# Nanobody design against the RRM domain of tobacco eIF3 subunit B

The target was the RRM domain of eukaryotic translation initiation factor 3 subunit B from Nicotiana tabacum.

Target sequence: NILVVDNLPVVPKEKFEKLEGVVRKIYSQLGVIKEDGLWMPVDPETHKTLGYCFIEYNTPQEAELSKEKTHGYKLDRSHIFAVNMFDD

Starting nanobody, numbered sequentially along the chain: QVQLQESGGGLVQAGGSLRLSCAVSGIDVADTPVYWYRQAPGKQRELVAIIIAGGIAFYADSAKGRFTISRDNTKNTVYLQMDNLKPEDTAVYYCNAWDLTDDYWGQGTQVTVSS

Modelled complex:
């Protein structure tokens, strides 16, 4: 029940909260994200995001629906969501 | 020099419709996600709808089935068609665009739905 959302922008520390917020707003429309179920890894030295995140839903059905609805969607000129199931 | 300007708000009876417009300059709405938010008095600002660059729309539960976000790339304008309006929809409506670096907001347009 975990998605990997790839092809996200690489942003500095100052924009982390905004990027996370956008991703959360989109993906929370498709299912209930578990508490602390969205995490966006950063480089520990530069604090920039790494261009992907993980989203854990309460159910596998929500995760599969979210993948189906968002994979291939064009966020902006340079970024098209690449969404896959993490556990498999 | 990015500017977003909302218009189309006003007073309407319950069950009625309004179309809000967000005229955008300085960025291309075909390449940037655009959002509609609203804020009722004493409440937190809440997301209503999103249109992403690919043209796909997402809606809050409160808007689903009644509101439609769309855009006209030739006018660089995003719209929110609001149908079957309820008094609960009374709020200031804001459009928002984010270009990965900066967050741009309009000044808002008042929508008032009378019972």

All structures and binding effects described here were predicted by computation, and none was measured in a laboratory.

1. The first candidate combined p.Tyr35His in CDR1 with p.Thr101Ser in CDR3 and ranked worse than the starting design, which served as the baseline. Binder Tyr35 had rested against Val22 in a target helix, while Thr101 only grazed target Lys15. The variant could not be placed reliably on the target. A smaller, more polar ring may have suited the valine poorly, but the two mutations were not tested separately.

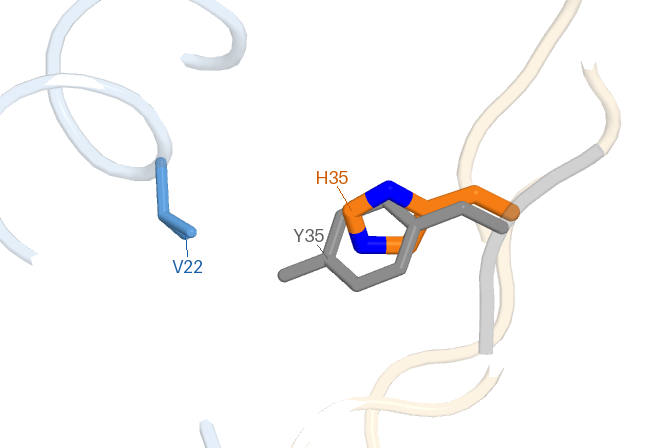
The p.Tyr35His site beside target Val22, with the old side chain in gray, the new one in orange and the target in blue. Dashes in these pictures mark polar contacts in a single prediction; the text goes by what most predictions agree on, which may be fewer bonds.

2. The CDR2 mutation p.Ile56Thr was predicted to be neutral. Threonine lay against target Tyr73 as isoleucine had, which suggested that this contact did not require a wholly hydrophobic side chain. The baseline kept its isoleucine.

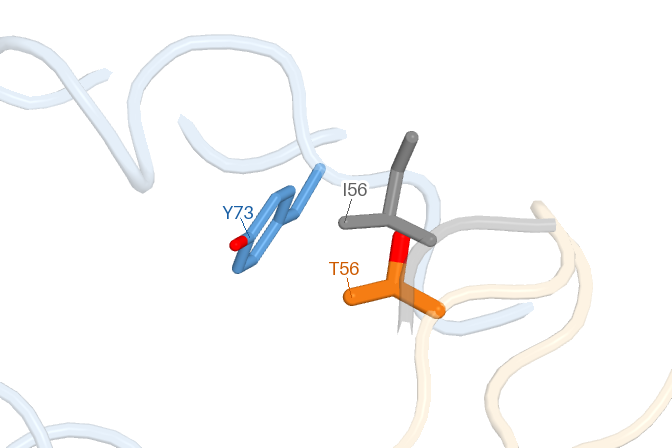
The mutation p.Ile56Thr beside target Tyr73.

3. Together, p.Trp98Thr and p.Leu100Ser in CDR3 underperformed in silico and were set aside. In the baseline, Trp98 covered Lys18 and Leu19 of the target helix, and Leu100 met target Pro9. The variant gave no dependable binding geometry. Replacing two large hydrophobic side chains with small polar ones probably buried less nonpolar surface, although the share of each mutation was unknown.

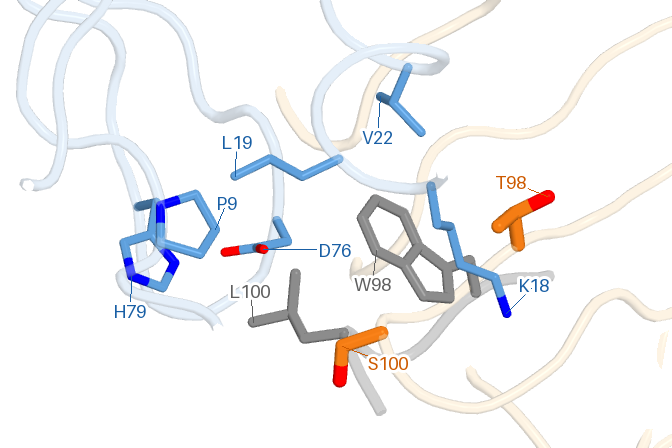
The mutations p.Trp98Thr and p.Leu100Ser with target Pro9, Lys18, Leu19 and nearby residues.

4. With p.Leu100Val alone, the ranking was essentially unchanged, and the baseline stood. The shorter valine still reached target Pro9, so this CDR3 position appeared to tolerate some loss of size while keeping its nonpolar contact.

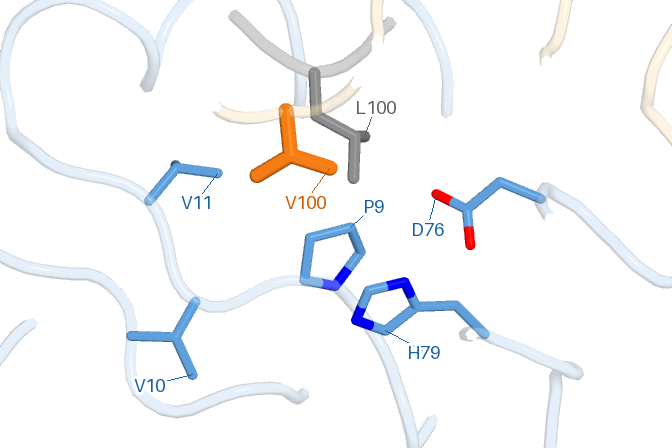
The mutation p.Leu100Val among target Pro9, Val10, Val11, Asp76 and His79.

5. In CDR2, p.Ile52Leu was predicted to diminish binding and was not kept. Binder Ile52 had fitted against the target loop at Tyr73, Lys74 and Leu75, whereas the placement of the leucine variant was uncertain. The two residues share size and hydrophobicity but branch at different carbons, so the result pointed to a requirement for shape.

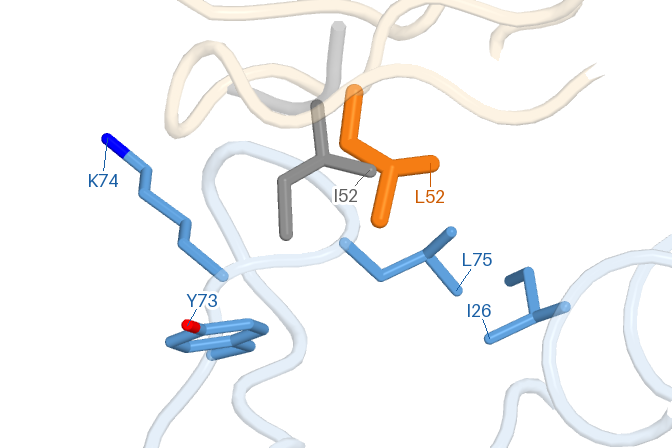
The mutation p.Ile52Leu with target Ile26, Tyr73, Lys74 and Leu75.

6. The candidate carrying p.Asp103Gln in CDR3 ranked worse, leaving the baseline in place. Binder Asp103 had formed a salt bridge with target Lys18. Glutamine can form hydrogen bonds but has no negative charge, making loss of that attraction a plausible cause. The new complex was too uncertain for its contacts to be read.

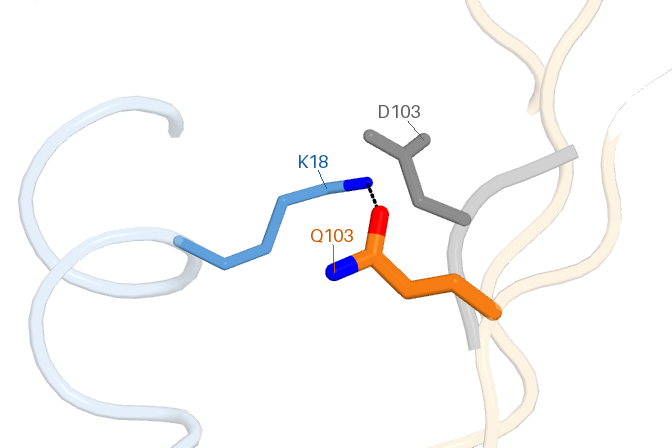
The mutation p.Asp103Gln beside target Lys18.

7. Pairing p.Ile52Trp in CDR2 with p.Leu100Ile in CDR3 was predicted to be deleterious, and neither was retained. The original residues had met the target's Tyr73 to Leu75 stretch and Pro9, respectively, and no trustworthy arrangement emerged for their replacements. The bulky tryptophan was the likelier cause, since position 52 had been sensitive even to leucine while position 100 had accepted valine, but this candidate did not isolate it.

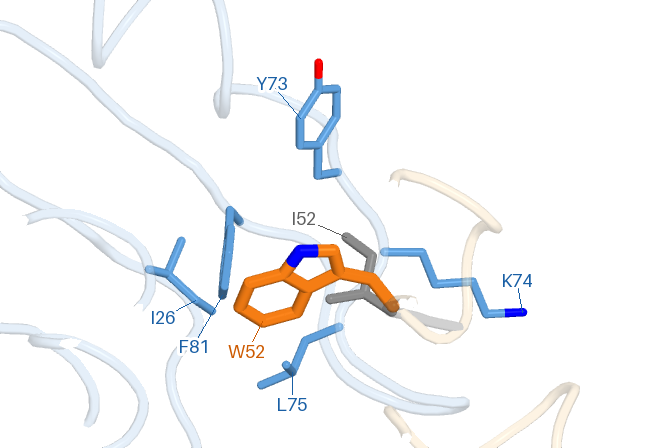
The mutation p.Ile52Trp, overlaid on the baseline pose, with target Ile26, Tyr73, Lys74, Leu75 and Phe81.

8. Introducing p.Gly54Asn into CDR2 left the ranking about the same, and glycine stayed. Both residues made a hydrogen bond from their backbone to the backbone of target Lys74. Such a bond uses no side-chain atoms, which may explain why the added amide mattered little.

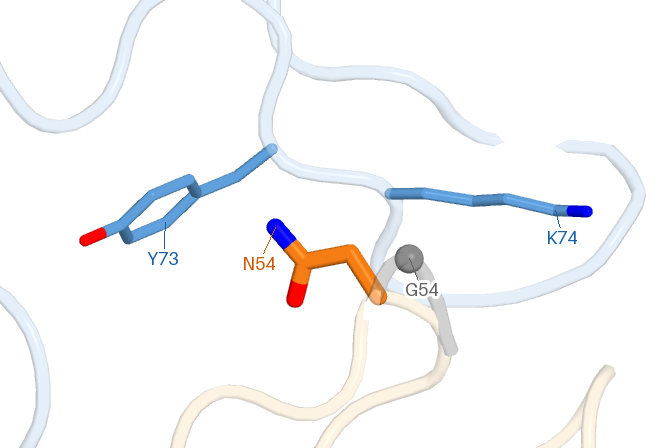
The mutation p.Gly54Asn near target Tyr73 and Lys74.

9. Another CDR2 mutation, p.Phe58Arg, underperformed the baseline in silico and was dropped. The phenyl ring had contacted Ile26 in the target helix and Tyr73 in the target loop. The arginine variant could not be positioned with confidence, but a flexible, charged side chain was presumably a poor substitute on this largely nonpolar patch.

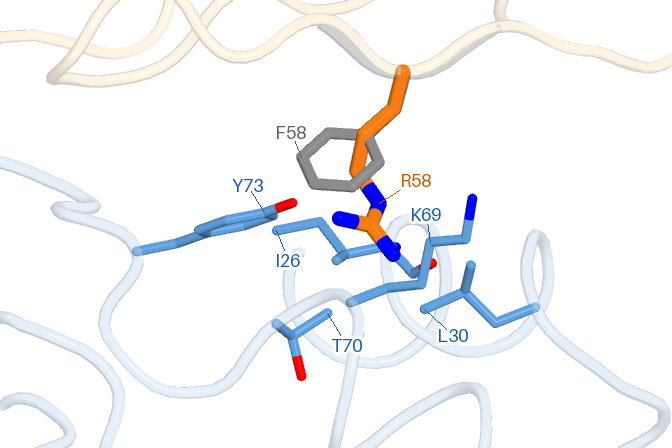
The mutation p.Phe58Arg, overlaid on the baseline pose, with target Ile26, Leu30, Lys69, Thr70 and Tyr73.

10. With p.Tyr35Phe in CDR1, the candidate ranked far better and became the baseline. Phenylalanine kept the contact with target Val22 and added one with target Lys18. Elsewhere, binder Asp31 lost its salt bridge to target Arg77, and framework Leu47 lost contact with target Lys25. The mutation removed only a hydroxyl group, which is costly to bury without a hydrogen-bond partner. A fully nonpolar ring probably fitted this helix face better, a reading also consistent with the histidine in candidate 1.

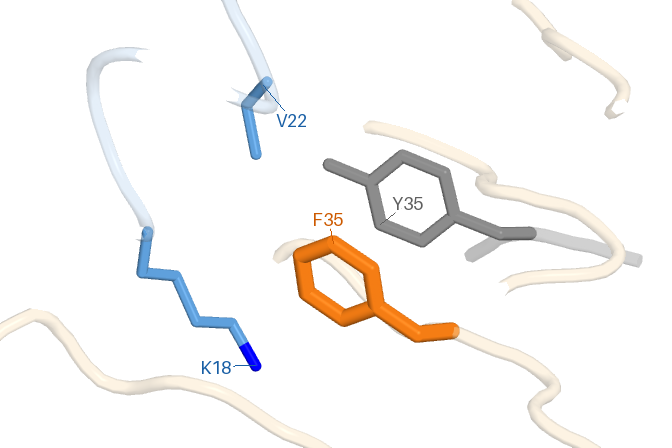
The mutation p.Tyr35Phe with target Lys18 and Val22.

11. Added to the Phe35 baseline, p.Pro33Ile in CDR1 was predicted to boost binding and was carried forward. Isoleucine contacted target Leu75, as proline had, and the contact changes lay elsewhere. Binder Asp31 gained a salt bridge to target Lys74, and binder Leu47 replaced Ile50 against target Lys25. Binder Ile52 exchanged target Tyr73 and Lys74 for Phe81. A larger aliphatic side chain, or release of proline's backbone constraint, may have let the interface settle differently.

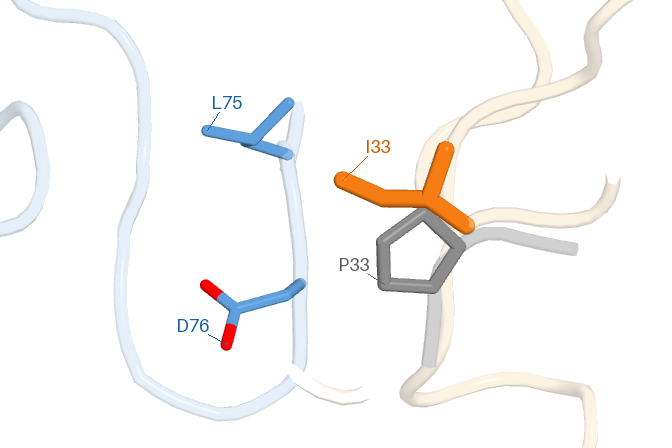
The mutation p.Pro33Ile beside target Leu75 and Asp76.

12. The CDR2 mutation p.Ile56Phe ranked worse than this new baseline and was discarded. Phenylalanine touched the same target residues as isoleucine, namely Ile26, Thr70 and Tyr73, and binder Phe58 gained a contact with target Gln29. These contacts did not explain the decline, though the rigid ring may have been harder to accommodate.

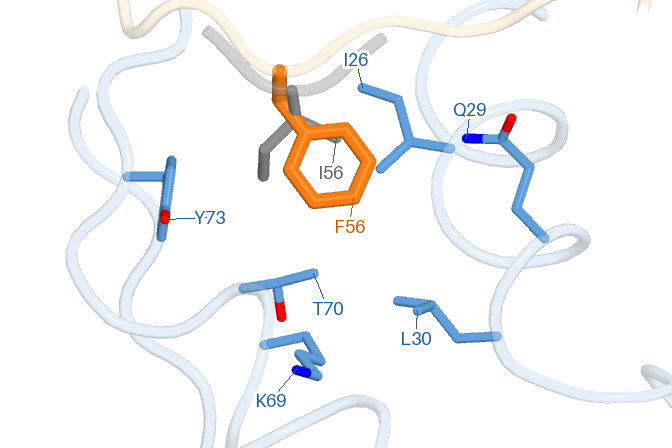
The mutation p.Ile56Phe with target Ile26, Gln29, Thr70, Tyr73 and nearby residues.

13. For p.Asp99Thr in CDR3, the prediction was neutral and the baseline was unchanged. Either side chain only brushed target Asp76. Removing a negative charge near another might have been expected to help, but the contact was apparently too marginal to matter.

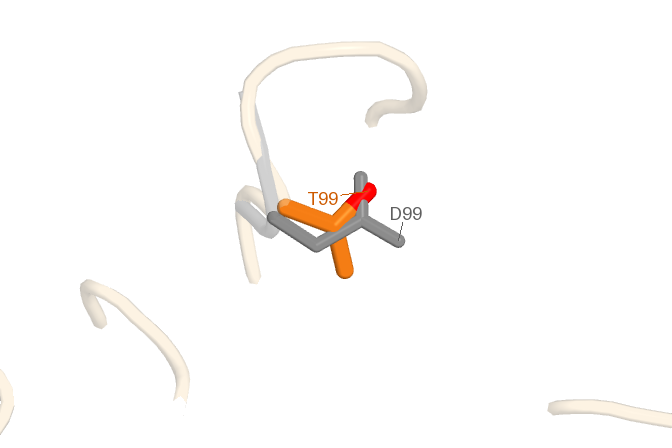
The p.Asp99Thr site, with no target residue near enough to be drawn.

14. A candidate with p.Ile56Asn in CDR2 and p.Thr101Asp in CDR3 outperformed the baseline in silico, and both mutations were adopted. Asn56 stayed against target Tyr73 but gave up target Ile26 and Thr70. Asp101 kept the hydrogen bond from its backbone to target Lys15 and brought a negative charge near that lysine, which may have been favorable. Binder Ile50 gained contacts with target Val22 and Lys25, and binder Ile52 returned from target Phe81 to Tyr73. The salt bridge from binder Asp31 to target Lys74 disappeared, as did a hydrogen bond from the backbone of binder Ala57 to target Gln29. Neither mutation could be credited alone.

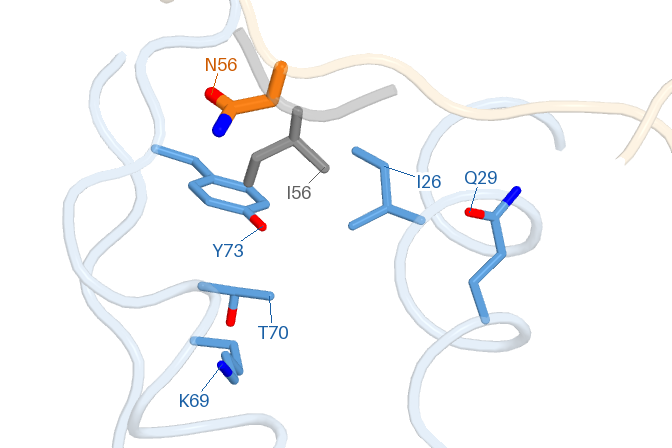
The mutation p.Ile56Asn with target Ile26, Gln29, Lys69, Thr70 and Tyr73.

15. In CDR1, p.Ala30Ser ranked level with the baseline and was not taken up. Neither alanine nor serine made a persistent contact with the target, so the added hydroxyl probably had little to act on.

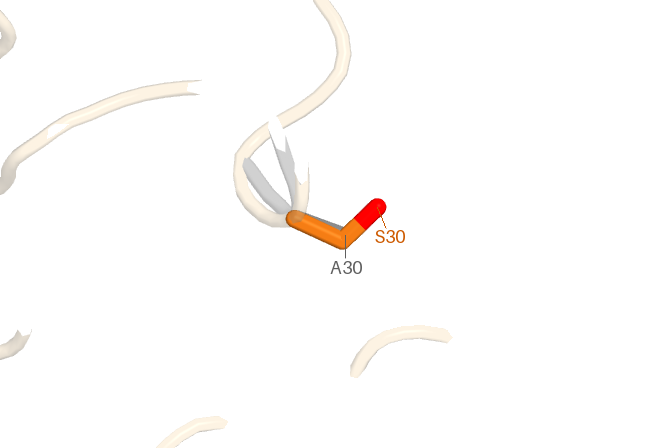
The p.Ala30Ser site, with no target residue within drawing range.

16. The CDR2 mutation p.Ile52Thr was predicted to be strongly deleterious, so isoleucine remained. Of the side-chain packing against target Tyr73, Lys74 and Leu75, threonine preserved only the Leu75 contact, although it added a hydrogen bond to the Lys74 backbone. Binder Ala53 lost its own backbone bond to Lys74, and binder Asp101 lost its bond to target Lys15. The new polar contact apparently could not repay these losses. Taken with the leucine and tryptophan candidates, this suggested that position 52 needed isoleucine's size, shape and hydrophobicity together.

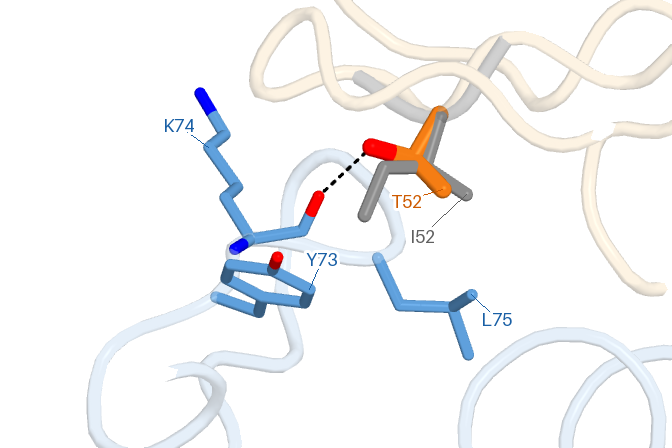
The mutation p.Ile52Thr beside target Tyr73, Lys74 and Leu75.

17. Combining p.Thr32Tyr in CDR1 with p.Phe58Leu in CDR2 was predicted to diminish binding, and the baseline held. Thr32 had made glancing contact with target Leu75, while tyrosine found no steady partner. Phe58 had spanned target Ile26, Gln29 and Tyr73, whereas leucine met only Lys25 and Ile26 of the helix. Binder Ile50 also lost target Val22 and Lys25. Loss of the ring linking helix and loop would fit the earlier arginine result, though an effect of Tyr32 could not be excluded.

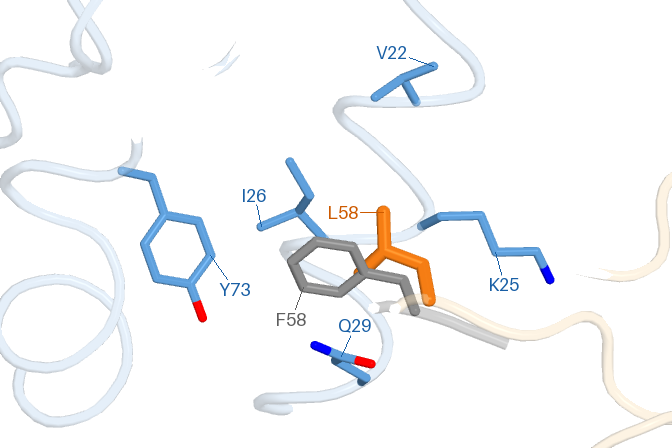
The mutation p.Phe58Leu with target Val22, Lys25, Ile26, Gln29 and Tyr73.

18. The CDR3 pair p.Asp99Thr and p.Leu100Ala was predicted to be neutral and was not carried forward. Asp99 had skimmed target Asp76, and Leu100 had leaned on target Pro9 and Asp76. In the variant, the backbones of Thr99, Ala100 and Asp102 formed hydrogen bonds to target Lys15 in place of Asp101. Binder Asp103 lost its salt bridge to target Lys18, while binder Tyr37 came into contact with that lysine. The backbone of binder Tyr59 gained a bond to target Lys25, and framework Lys64 left target Gln29. Gains and losses seemed to cancel, so a neutral outcome did not imply an unchanged interface.

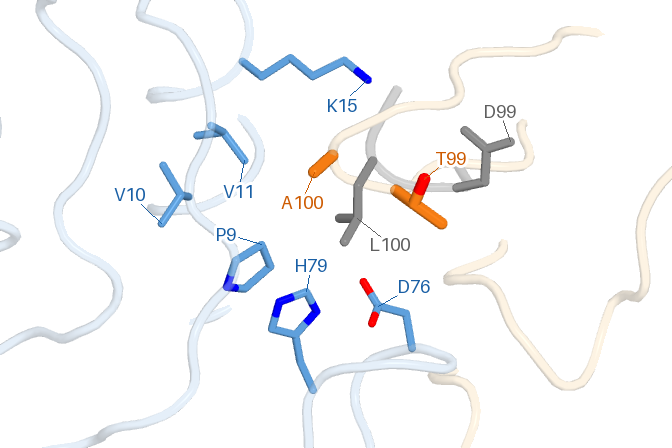
The mutations p.Asp99Thr and p.Leu100Ala with target Pro9, Lys15, Asp76 and nearby residues.

The best design overall was candidate 14, which carried p.Pro33Ile, p.Tyr35Phe, p.Ile56Asn and p.Thr101Asp. It ranked far better than the starting nanobody, and its interface was predicted with confidence.

Final sequence: QVQLQESGGGLVQAGGSLRLSCAVSGIDVADTIVFWYRQAPGKQRELVAIIIAGGNAFYADSAKGRFTISRDNTKNTVYLQMDNLKPEDTAVYYCNAWDLDDDYWGQGTQVTVSS

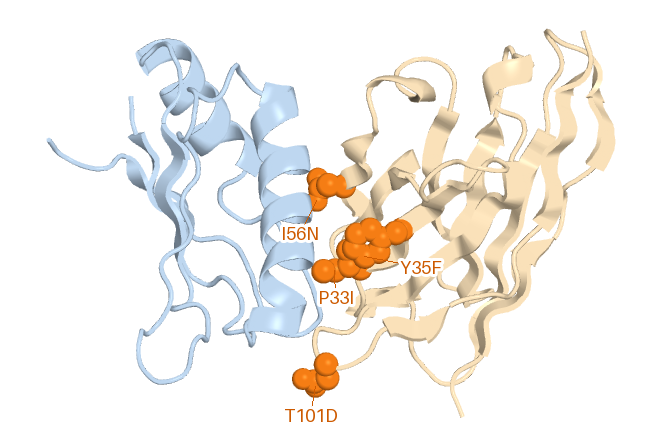
The whole final complex, with the target in pale blue, the binder in pale orange and the side chains that differ from the start as orange spheres.

The predictions favored a binder with a closely fitted hydrophobic center. Against the target helix, this meant phenylalanine at binder position 35, the source of the largest gain, with Trp98 over target Lys15, Lys18 and Leu19 and support from binder Leu47 and Ile50. Against the target loop around Leu75, it meant isoleucine at binder positions 33 and 52. The aromatic ring of binder Phe58 joined the two surfaces.

Around that center, the favored design used the backbones of binder Asp31, Ala53 and Gly54 to hydrogen-bond with the target loop. It also set an acidic CDR3 against target Lys15 and Lys18, with Asp103 forming salt bridges to both. Binder Asp101 and the small polar Asn56 were favored as a pair, while positions 30, 54, 99 and 100 tolerated modest changes.

The predictions argued against replacing binder Ile52, even with leucine, and against arginine at 58, phenylalanine at 56 or simply removing the charge at 103. With less certainty, because the mutations came in pairs, they also disfavored histidine at 35, leucine at 58, and small polar residues at both 98 and 100.